Substitutions in a minibinder against Immunity protein 7

The target is Immunity protein 7 from Nocardia, possibly a single domain of it: MFEYHGWLTVQYDVEYDDHAQLESTYRALAAKLDAFDTGSGLVDLRRVNGQIQLHFGGYTNHPHWSVLDSFNEVGTIAPGSFGTLWVRNDEDPELHNEFQIFAMRRGQTITASDTLLSPCVPLIENQDE

The starting binder is: MTELERQLAARDAKIEAAKAELKELKAQDDPGAKAREPEVAAMHKQLVREYMNIKDEEDREAQ

Predicted starting complex, target first:
Amino acid sequence: MFEYHGWLTVQYDVEYDDHAQLESTYRALAAKLDAFDTGSGLVDLRRVNGQIQLHFGGYTNHPHWSVLDSFNEVGTIAPGSFGTLWVRNDEDPELHNEFQIFAMRRGQTITASDTLLSPCVPLIENQDE
Amino acid sequence: MTELERQLAARDAKIEAAKAELKELKAQDDPGAKAREPEVAAMHKQLVREYMNIKDEEDREAQ
Repeated sequence: MFEYHGWLTVQYDVEYDDHAQLESTYRALAAKLDAFDTGSGLVDLRRVNGQIQLHFGGYTNHPHWSVLDSFNEVGTIAPGSFGTLWVRNDEDPELHNEFQIFAMRRGQTITASDTLLSPCVPLIENQDE
Repeated sequence: MTELERQLAARDAKIEAAKAELKELKAQDDPGAKAREPEVAAMHKQLVREYMNIKDEEDREAQ
């Protein structure tokens, strides 16, 4: 199983976009929605009180790494964007019991270790049952 | 022209006026301009939010 949850606050400039820039950015992302939405889960682009937000979510039988490509593409289109994408791939030989975290800051994605939710199933002293 | 189009045009004009004032205030770089700049910036941000909300309404009606 491949599980993912993500969100982005979409903006072109790191500090502030005017209405023309916001509209242009919104239209550029709206034009990409078909490429982002493969039918495997949620891809939701909205204006929320003037802010542009994009959400990803899904639970697929096999790896669906195109969601990470879509997440990164937002940072290319809108280089002031920030947010996070959390992925658990239980077919991963080393990370099967952990969320992989992809964090976007100023349109650039970095990876981080999950110290909040992982391990998803308790390790070693799993005798708590 | 629809009512939403009139509302968009009104906000566009006010946004452009606020942008022009911000540009002038930043160029002056004096204590009076520094005090006024946050007020105009806040007004500009509010107008942009209103514009985007009206645009969202327009898109929903076009479906």

All structures and effects on binding described here are computational predictions, not measurements.

The way I see it, D59N is a loss for predicted binding. Asp59, on the binder's second helix, forms salt bridges with target Arg27 and Arg47. Asparagine has nearly the same shape but no charge, and the mutant cannot be placed reliably on the target. I infer that the negative charge matters beside these arginines. The starting design remains the parent sequence.

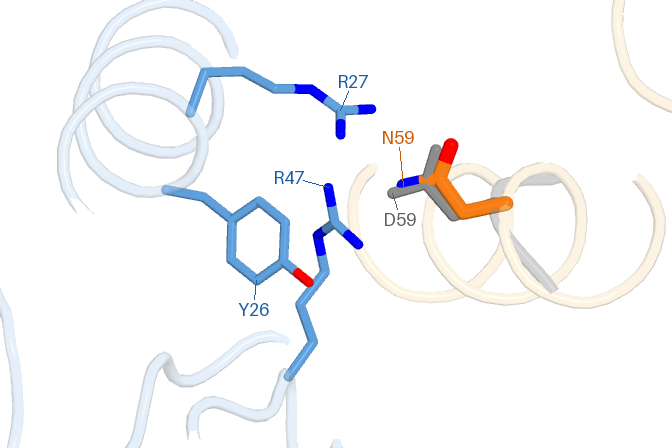
D59N near target Tyr26, Arg27 and Arg47, with the old side chain in gray, the new one in orange and target residues in blue. Throughout, dashed lines are the polar contacts of just the one model drawn; the text goes by what most predictions agree on, which may be fewer bonds.

In the K45I and M52F mutant, predicted recognition of the target is poorer than for the parent sequence. On helix 2, Lys45 lies against target Tyr16, and Met52 meets target Leu22, Arg47 and Gly50. No dependable complex emerges after the change. A rigid ring may fit less well than flexible methionine, but either substitution could be responsible, and neither is kept.

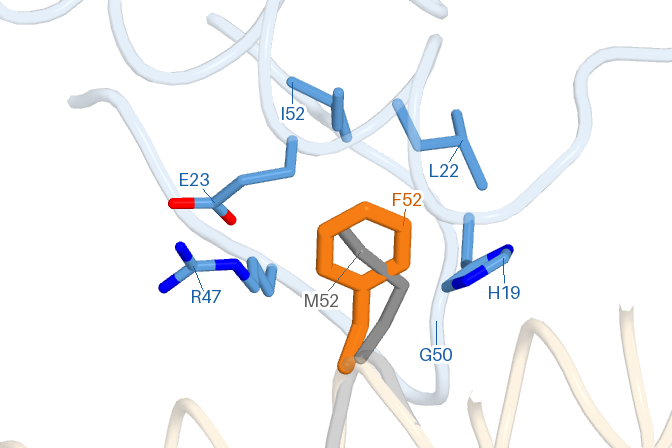
M52F among target His19, Leu22, Glu23, Arg47, Gly50 and Ile52.

With N53H and K55W, modelled binding suffers. Binder Asn53 hydrogen bonds to target Asn49 and the backbone of Gly50, while binder Lys55 rests against target Glu23 and Arg47, close to the like charge of Arg27. The mutant's placement is uncertain, so I can only suggest that rings suit this polar surface poorly. The parent sequence stands.

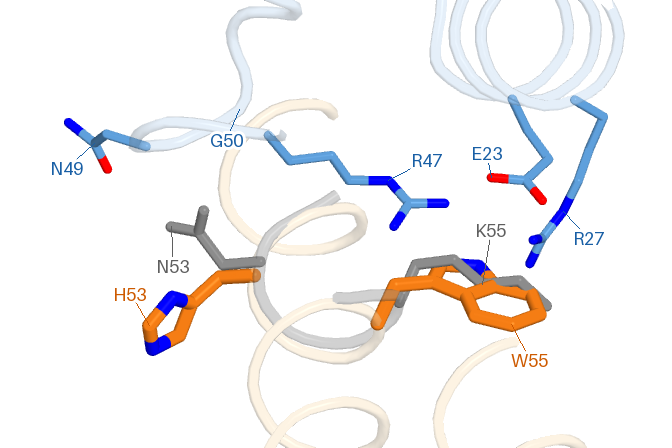
N53H and K55W with target Glu23, Arg27, Arg47, Asn49 and Gly50.

The calculations indicate that D12E favors complex formation. Asp12, on helix 1, hydrogen bonds to target His19. Glutamate keeps that bond and also packs against the histidine, presumably through the reach of its extra methylene. Elsewhere, binder His44 gains a hydrogen bond to target Asp18, although binder Glu16 now sits near that same negative charge. This mutant becomes the parent sequence.

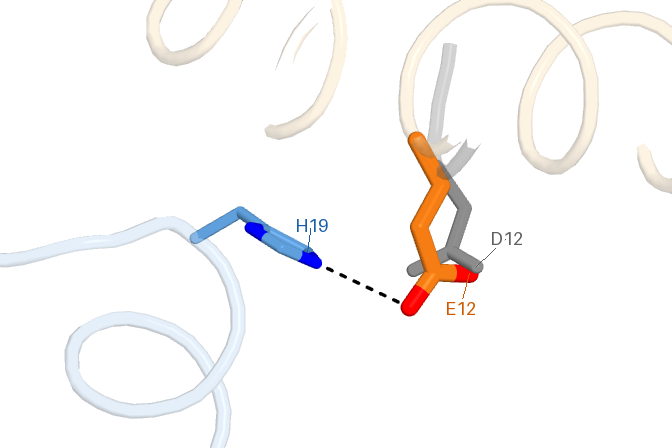
D12E beside target His19.

For K55L, the prediction is much weaker binding than the parent sequence gives. Leucine removes the positive charge near target Arg27, which might look helpful, but it also replaces the lysine lying along target Glu23 and Arg47, and no convincing bound arrangement results. A purely hydrocarbon side chain is probably ill suited to these charged neighbors. Lys55 stays.

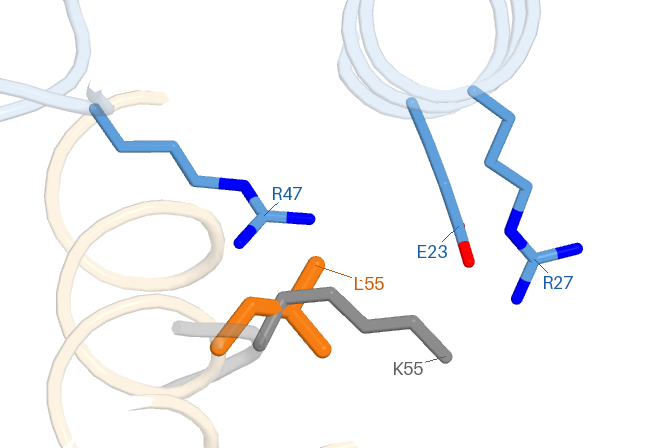
K55L with target Glu23, Arg27 and Arg47.

For the A41V and Y51W mutant, the computed strength of binding grows greatly. Both sites are on helix 2. Ala41 has no consistent contact, and valine just grazes target Tyr16. Tyr51 leans on target His19, whereas tryptophan spans both His19 and Glu23, though binder Glu12 loses its hydrogen bond to that histidine. The broader ring is a plausible source of the gain, but neither substitution is tested alone. Both enter the parent sequence.

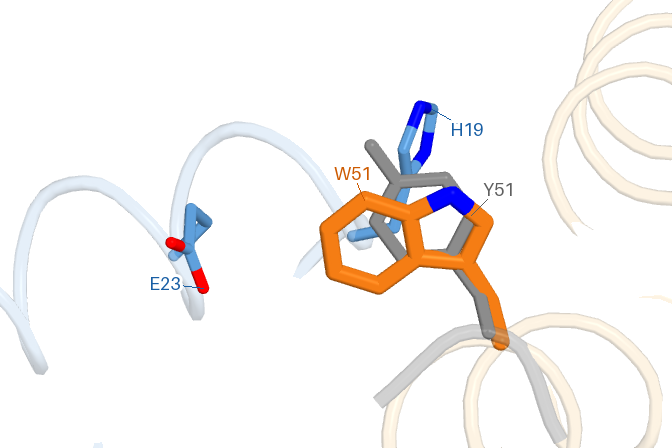
Y51W with target His19 and Glu23.

As I read it, E12Y with R49Y is a large loss for predicted binding. In the parent sequence, Glu12 now only brushes target His19, and Arg49 lies against the target loop at Asn49 and Gly50. With tyrosines replacing these flexible, charged side chains, the binder has no well-defined position, and the contacts cannot tell us which change does the harm. Both are dropped.

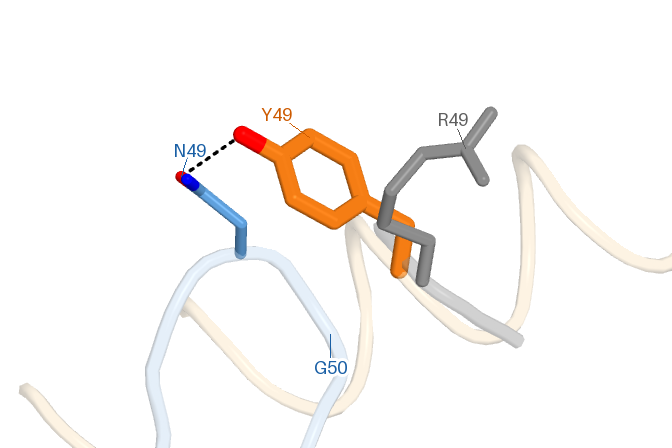
R49Y beside target Asn49 and Gly50.

In the V48Q and M52G mutant, recognition of the target is expected to be far poorer. Binder Val48 sits against target Asp18 and His19, and binder Met52 now reaches target Ile52 as well as Leu22, Arg47 and Gly50. The mutant yields no trustworthy complex and is discarded. Glycine removes a side chain and tends to loosen a helix, while glutamine is longer and more polar than valine, so I suspect the central packing is lost.

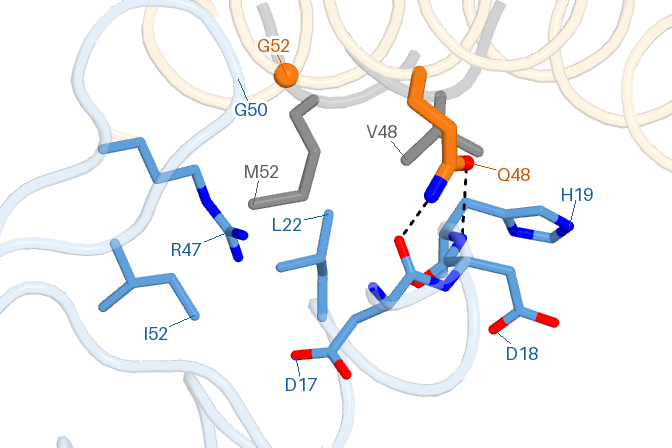
V48Q and M52G with target Asp18, His19, Leu22, Arg47, Gly50 and Ile52.

With R49F and N53R, modelled binding suffers badly. Binder Phe49 still touches target Asn49 but gives up the arginine's contact with Gly50. Binder Arg53 makes no lasting contact, so the asparagine's hydrogen bonds to this loop disappear. The bond from binder His44 to target Asp18 also goes, as does the packing of binder Met52 against target Ile52. The loop seems to suit a short amide, although the two effects are not separated. Neither substitution is retained.

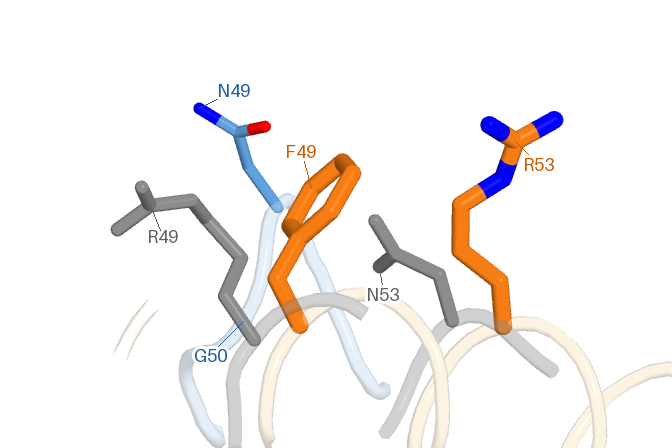
R49F and N53R beside target Asn49 and Gly50.

The calculations indicate that H44L is roughly neutral toward complex formation. His44, on helix 2, packs against target Tyr16 and hydrogen bonds to Asp18, and leucine keeps only the packing. Binder Lys19 and Val48 also stop packing against target Asp18 and His19, respectively. The hydrogen bond therefore looks dispensable, at least while the tyrosine stays covered. The parent sequence is unchanged.

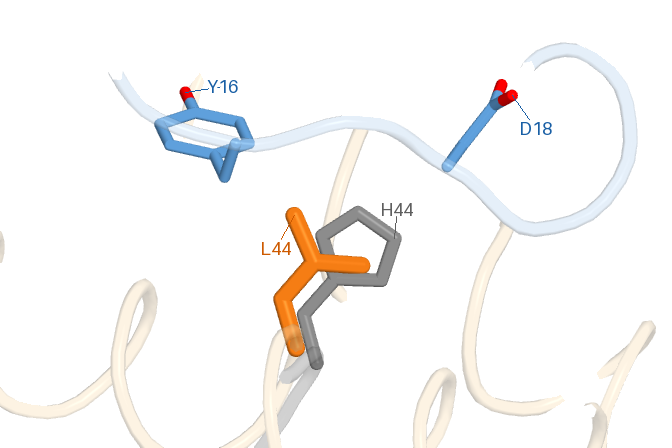
H44L with target Tyr16 and Asp18.

For K55Q, the prediction is greatly weakened binding relative to the parent sequence. Binder Lys55 at this stage lies against target Glu23, still near Arg27. Glutamine stays polar and should relieve the repulsion from the arginine, yet the mutant cannot be positioned with any certainty. The contacts do not explain a loss this large, and the substitution is set aside.

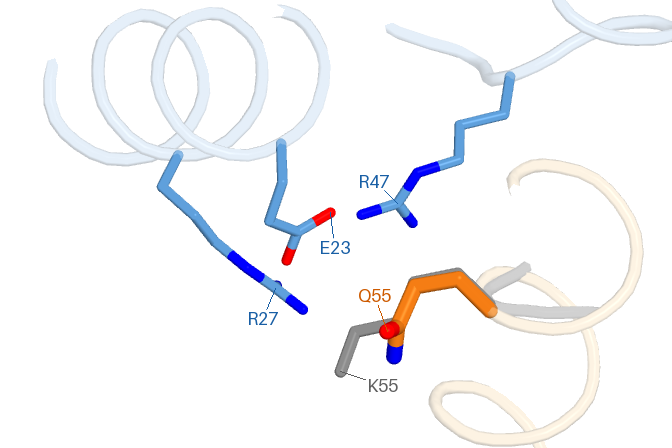
K55Q with target Glu23, Arg27 and Arg47.

For the H44I mutant, the computed strength of binding holds about steady. Like leucine, isoleucine keeps the contact with target Tyr16 and forfeits the hydrogen bond to Asp18. Binder Leu22 now packs against that tyrosine and binder Lys45 bonds to the backbone of target Glu15, while binder Lys19 loses its packing against target Asp18. These changes appear to cancel, and the parent sequence keeps His44.

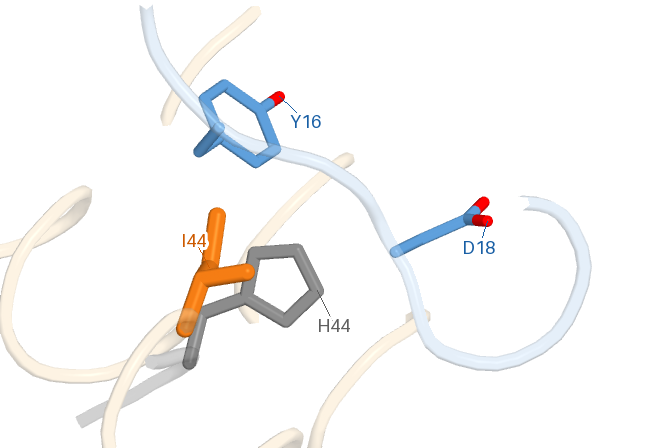
H44I with target Tyr16 and Asp18.

To my eye, H44M with K55L is a large loss for predicted binding. Binder Met44 retains only the contact with target Tyr16, and binder Leu55 rests on target Arg47 instead of Glu23. Binder Val48, Trp51 and Met52 lose their packing against target His19, Glu23 and Ile52, respectively. Since other hydrophobic residues are tolerated at position 44 and K55L alone harms an earlier parent sequence, leucine is the likelier cause. Neither is carried forward.

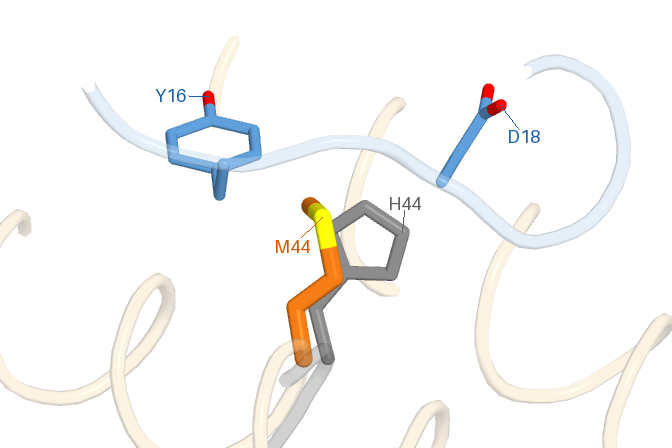
H44M with target Tyr16 and Asp18.

In the W51K mutant, predicted recognition of the target is far poorer. Binder Trp51 covers target His19 and Glu23. Lysine could in principle pair with the glutamate, but no reliable binding mode appears. I take this to mean that a broad aromatic surface is worth more here than a complementary charge. Trp51 stays.

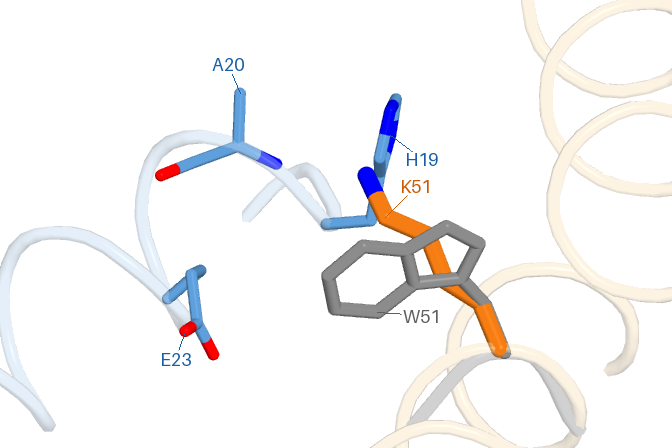
W51K with target His19, Ala20 and Glu23.

With E12R, K19G and L22K, all on helix 1, modelled binding suffers severely. Binder Glu12 and Leu22 make only glancing contact with target His19 and Tyr16, respectively, but binder Lys19 both packs against target Asp18 and forms a salt bridge with it. Losing that bridge and putting glycine in a helix could each hurt, though the mutant's placement is unresolved and the blame cannot be divided. The parent sequence stands.

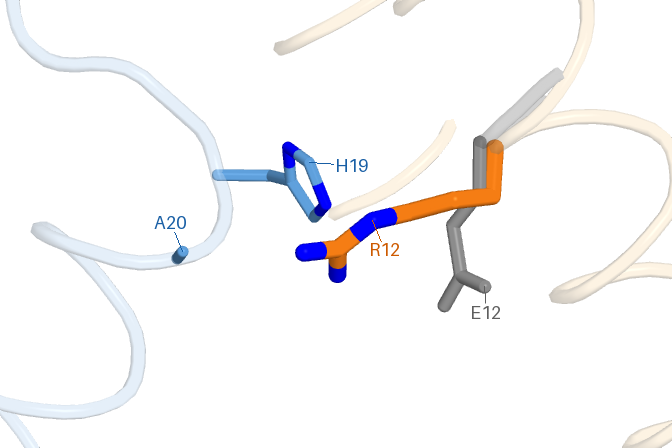
E12R near target His19 and Ala20.

The calculations indicate that L8K, H44I and K55Q together favor complex formation. Position 8, on helix 1, makes no persistent target contact as leucine or lysine. Binder Ile44 lies against target Tyr16 without the histidine's bond to Asp18, and binder Gln55 keeps the packing against target Glu23 without placing a positive charge near Arg27. Binder Leu22 gains packing against target Tyr16, while binder Val41 packs against target Glu15 and binder Lys45 bonds to its backbone.

Better coverage of this loop and less repulsion may contribute. However, H44I alone is neutral, K55Q alone is a large predicted loss, and L8K is not tested alone, so the contacts do not fully explain the result. All three enter the parent sequence.

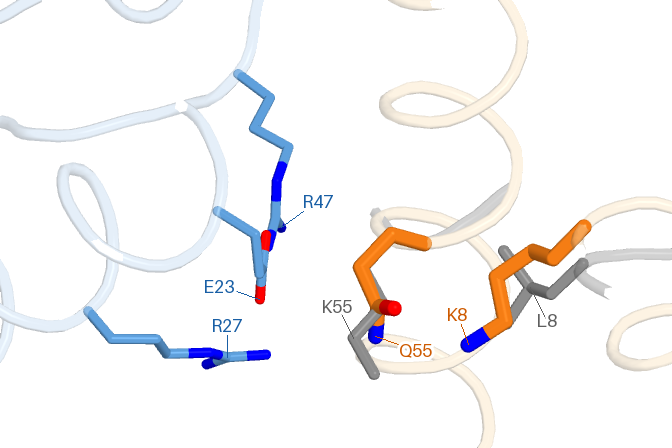
K55Q and L8K, shown with target Glu23, Arg27 and Arg47.

For M52V with D59Q, the prediction is far weaker binding than the new parent sequence gives. Valine is probably too short to replace binder Met52 among target Leu22, Arg47, Gly50 and Ile52. Glutamine removes the like charge that binder Asp59 holds near target Glu23, but cannot form its salt bridges to Arg27 and Arg47. Either change might explain why no credible complex is found, and both are dropped.

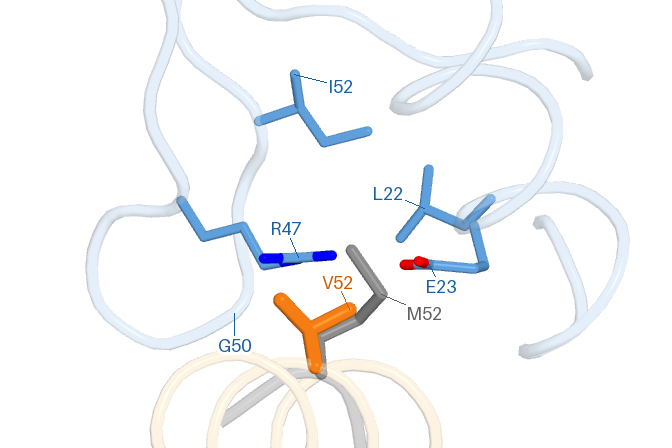
M52V among target Leu22, Glu23, Arg47, Gly50 and Ile52.

For the I15L, K26E and N53G mutant, the computed strength of binding shrinks sharply. On helix 1, Ile15 rests against target His19 and Lys26 forms a salt bridge with target Glu15. The substitutions reshape the former side chain, reverse the charge of the latter and remove the amide that bonds to target Asn49 and Gly50. The mutant has no settled position, and I cannot single out a cause. None is kept.

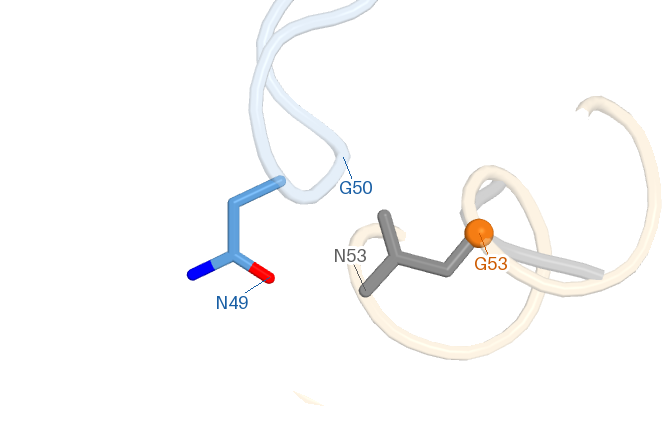
N53G beside target Asn49 and Gly50.

The way I see it, the combination of I15N, V48Y and M52Y is a large loss for predicted binding. Asparagine puts a polar group where binder Ile15 meets target His19. Bulky tyrosines replace binder Val48, against target Asp18 and His19, and binder Met52, in the patch around target Leu22 and Ile52. Crowding is a reasonable guess, but the modelled complex is too uncertain to show it. The parent sequence is retained.

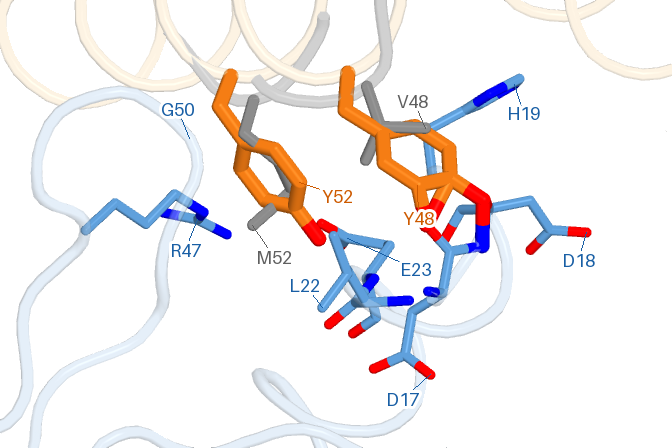
V48Y and M52Y with target Asp18, His19, Leu22, Glu23, Arg47 and Gly50.

The best design carries L8K, D12E, A41V, H44I, Y51W and K55Q, and is predicted to bind far better than the start, with a confidently modelled interface: MTELERQKAAREAKIEAAKAELKELKAQDDPGAKAREPEVVAMIKQLVREWMNIQDEEDREAQ

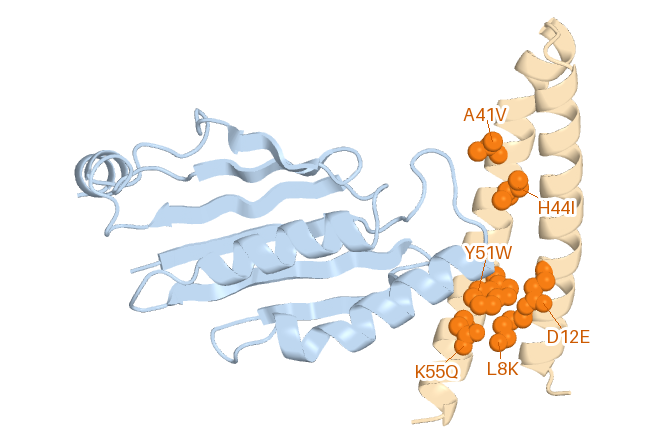
The whole final complex, with the target in pale blue, the binder in pale orange and side chains that differ from the start as orange spheres.

The predictions favor a binder whose second helix supplies central packing flanked by polar contacts. They prefer methionine at binder position 52 against target Leu22, Arg47, Gly50 and Ile52, a compact valine at 48 against target Asp18 and His19, and tryptophan at 51 across target His19 and Glu23. Further along the binder, Asn53 hydrogen bonds to the target's Asn49 and Gly50, with binder Arg49 alongside. Binder Asp56 pairs with target Arg47, and binder Asp59 with target Arg27 and Arg47. Single substitutions support the aromatic at 51 and the acid at 59, whereas the preferences at 48, 49, 52 and 53 rest on combined changes.

At the target's Glu15 to Asp18 loop, the favored design offers hydrophobic Leu22, Val41 and Ile44, along with lysines at 19, 26 and 45. Binder position 44 also accepts histidine or leucine. Beside target His19, the binder does better with glutamate than aspartate at 12, and retains Ile15. Binder position 55 depends on context, with glutamine favored only in company with L8K and H44I. The predictions argue against leucine at 55, lysine at 51 and neutralizing Asp59, and, less directly, against resizing Val48 or Met52, replacing Asn53, or putting glycine at helical positions that touch the target.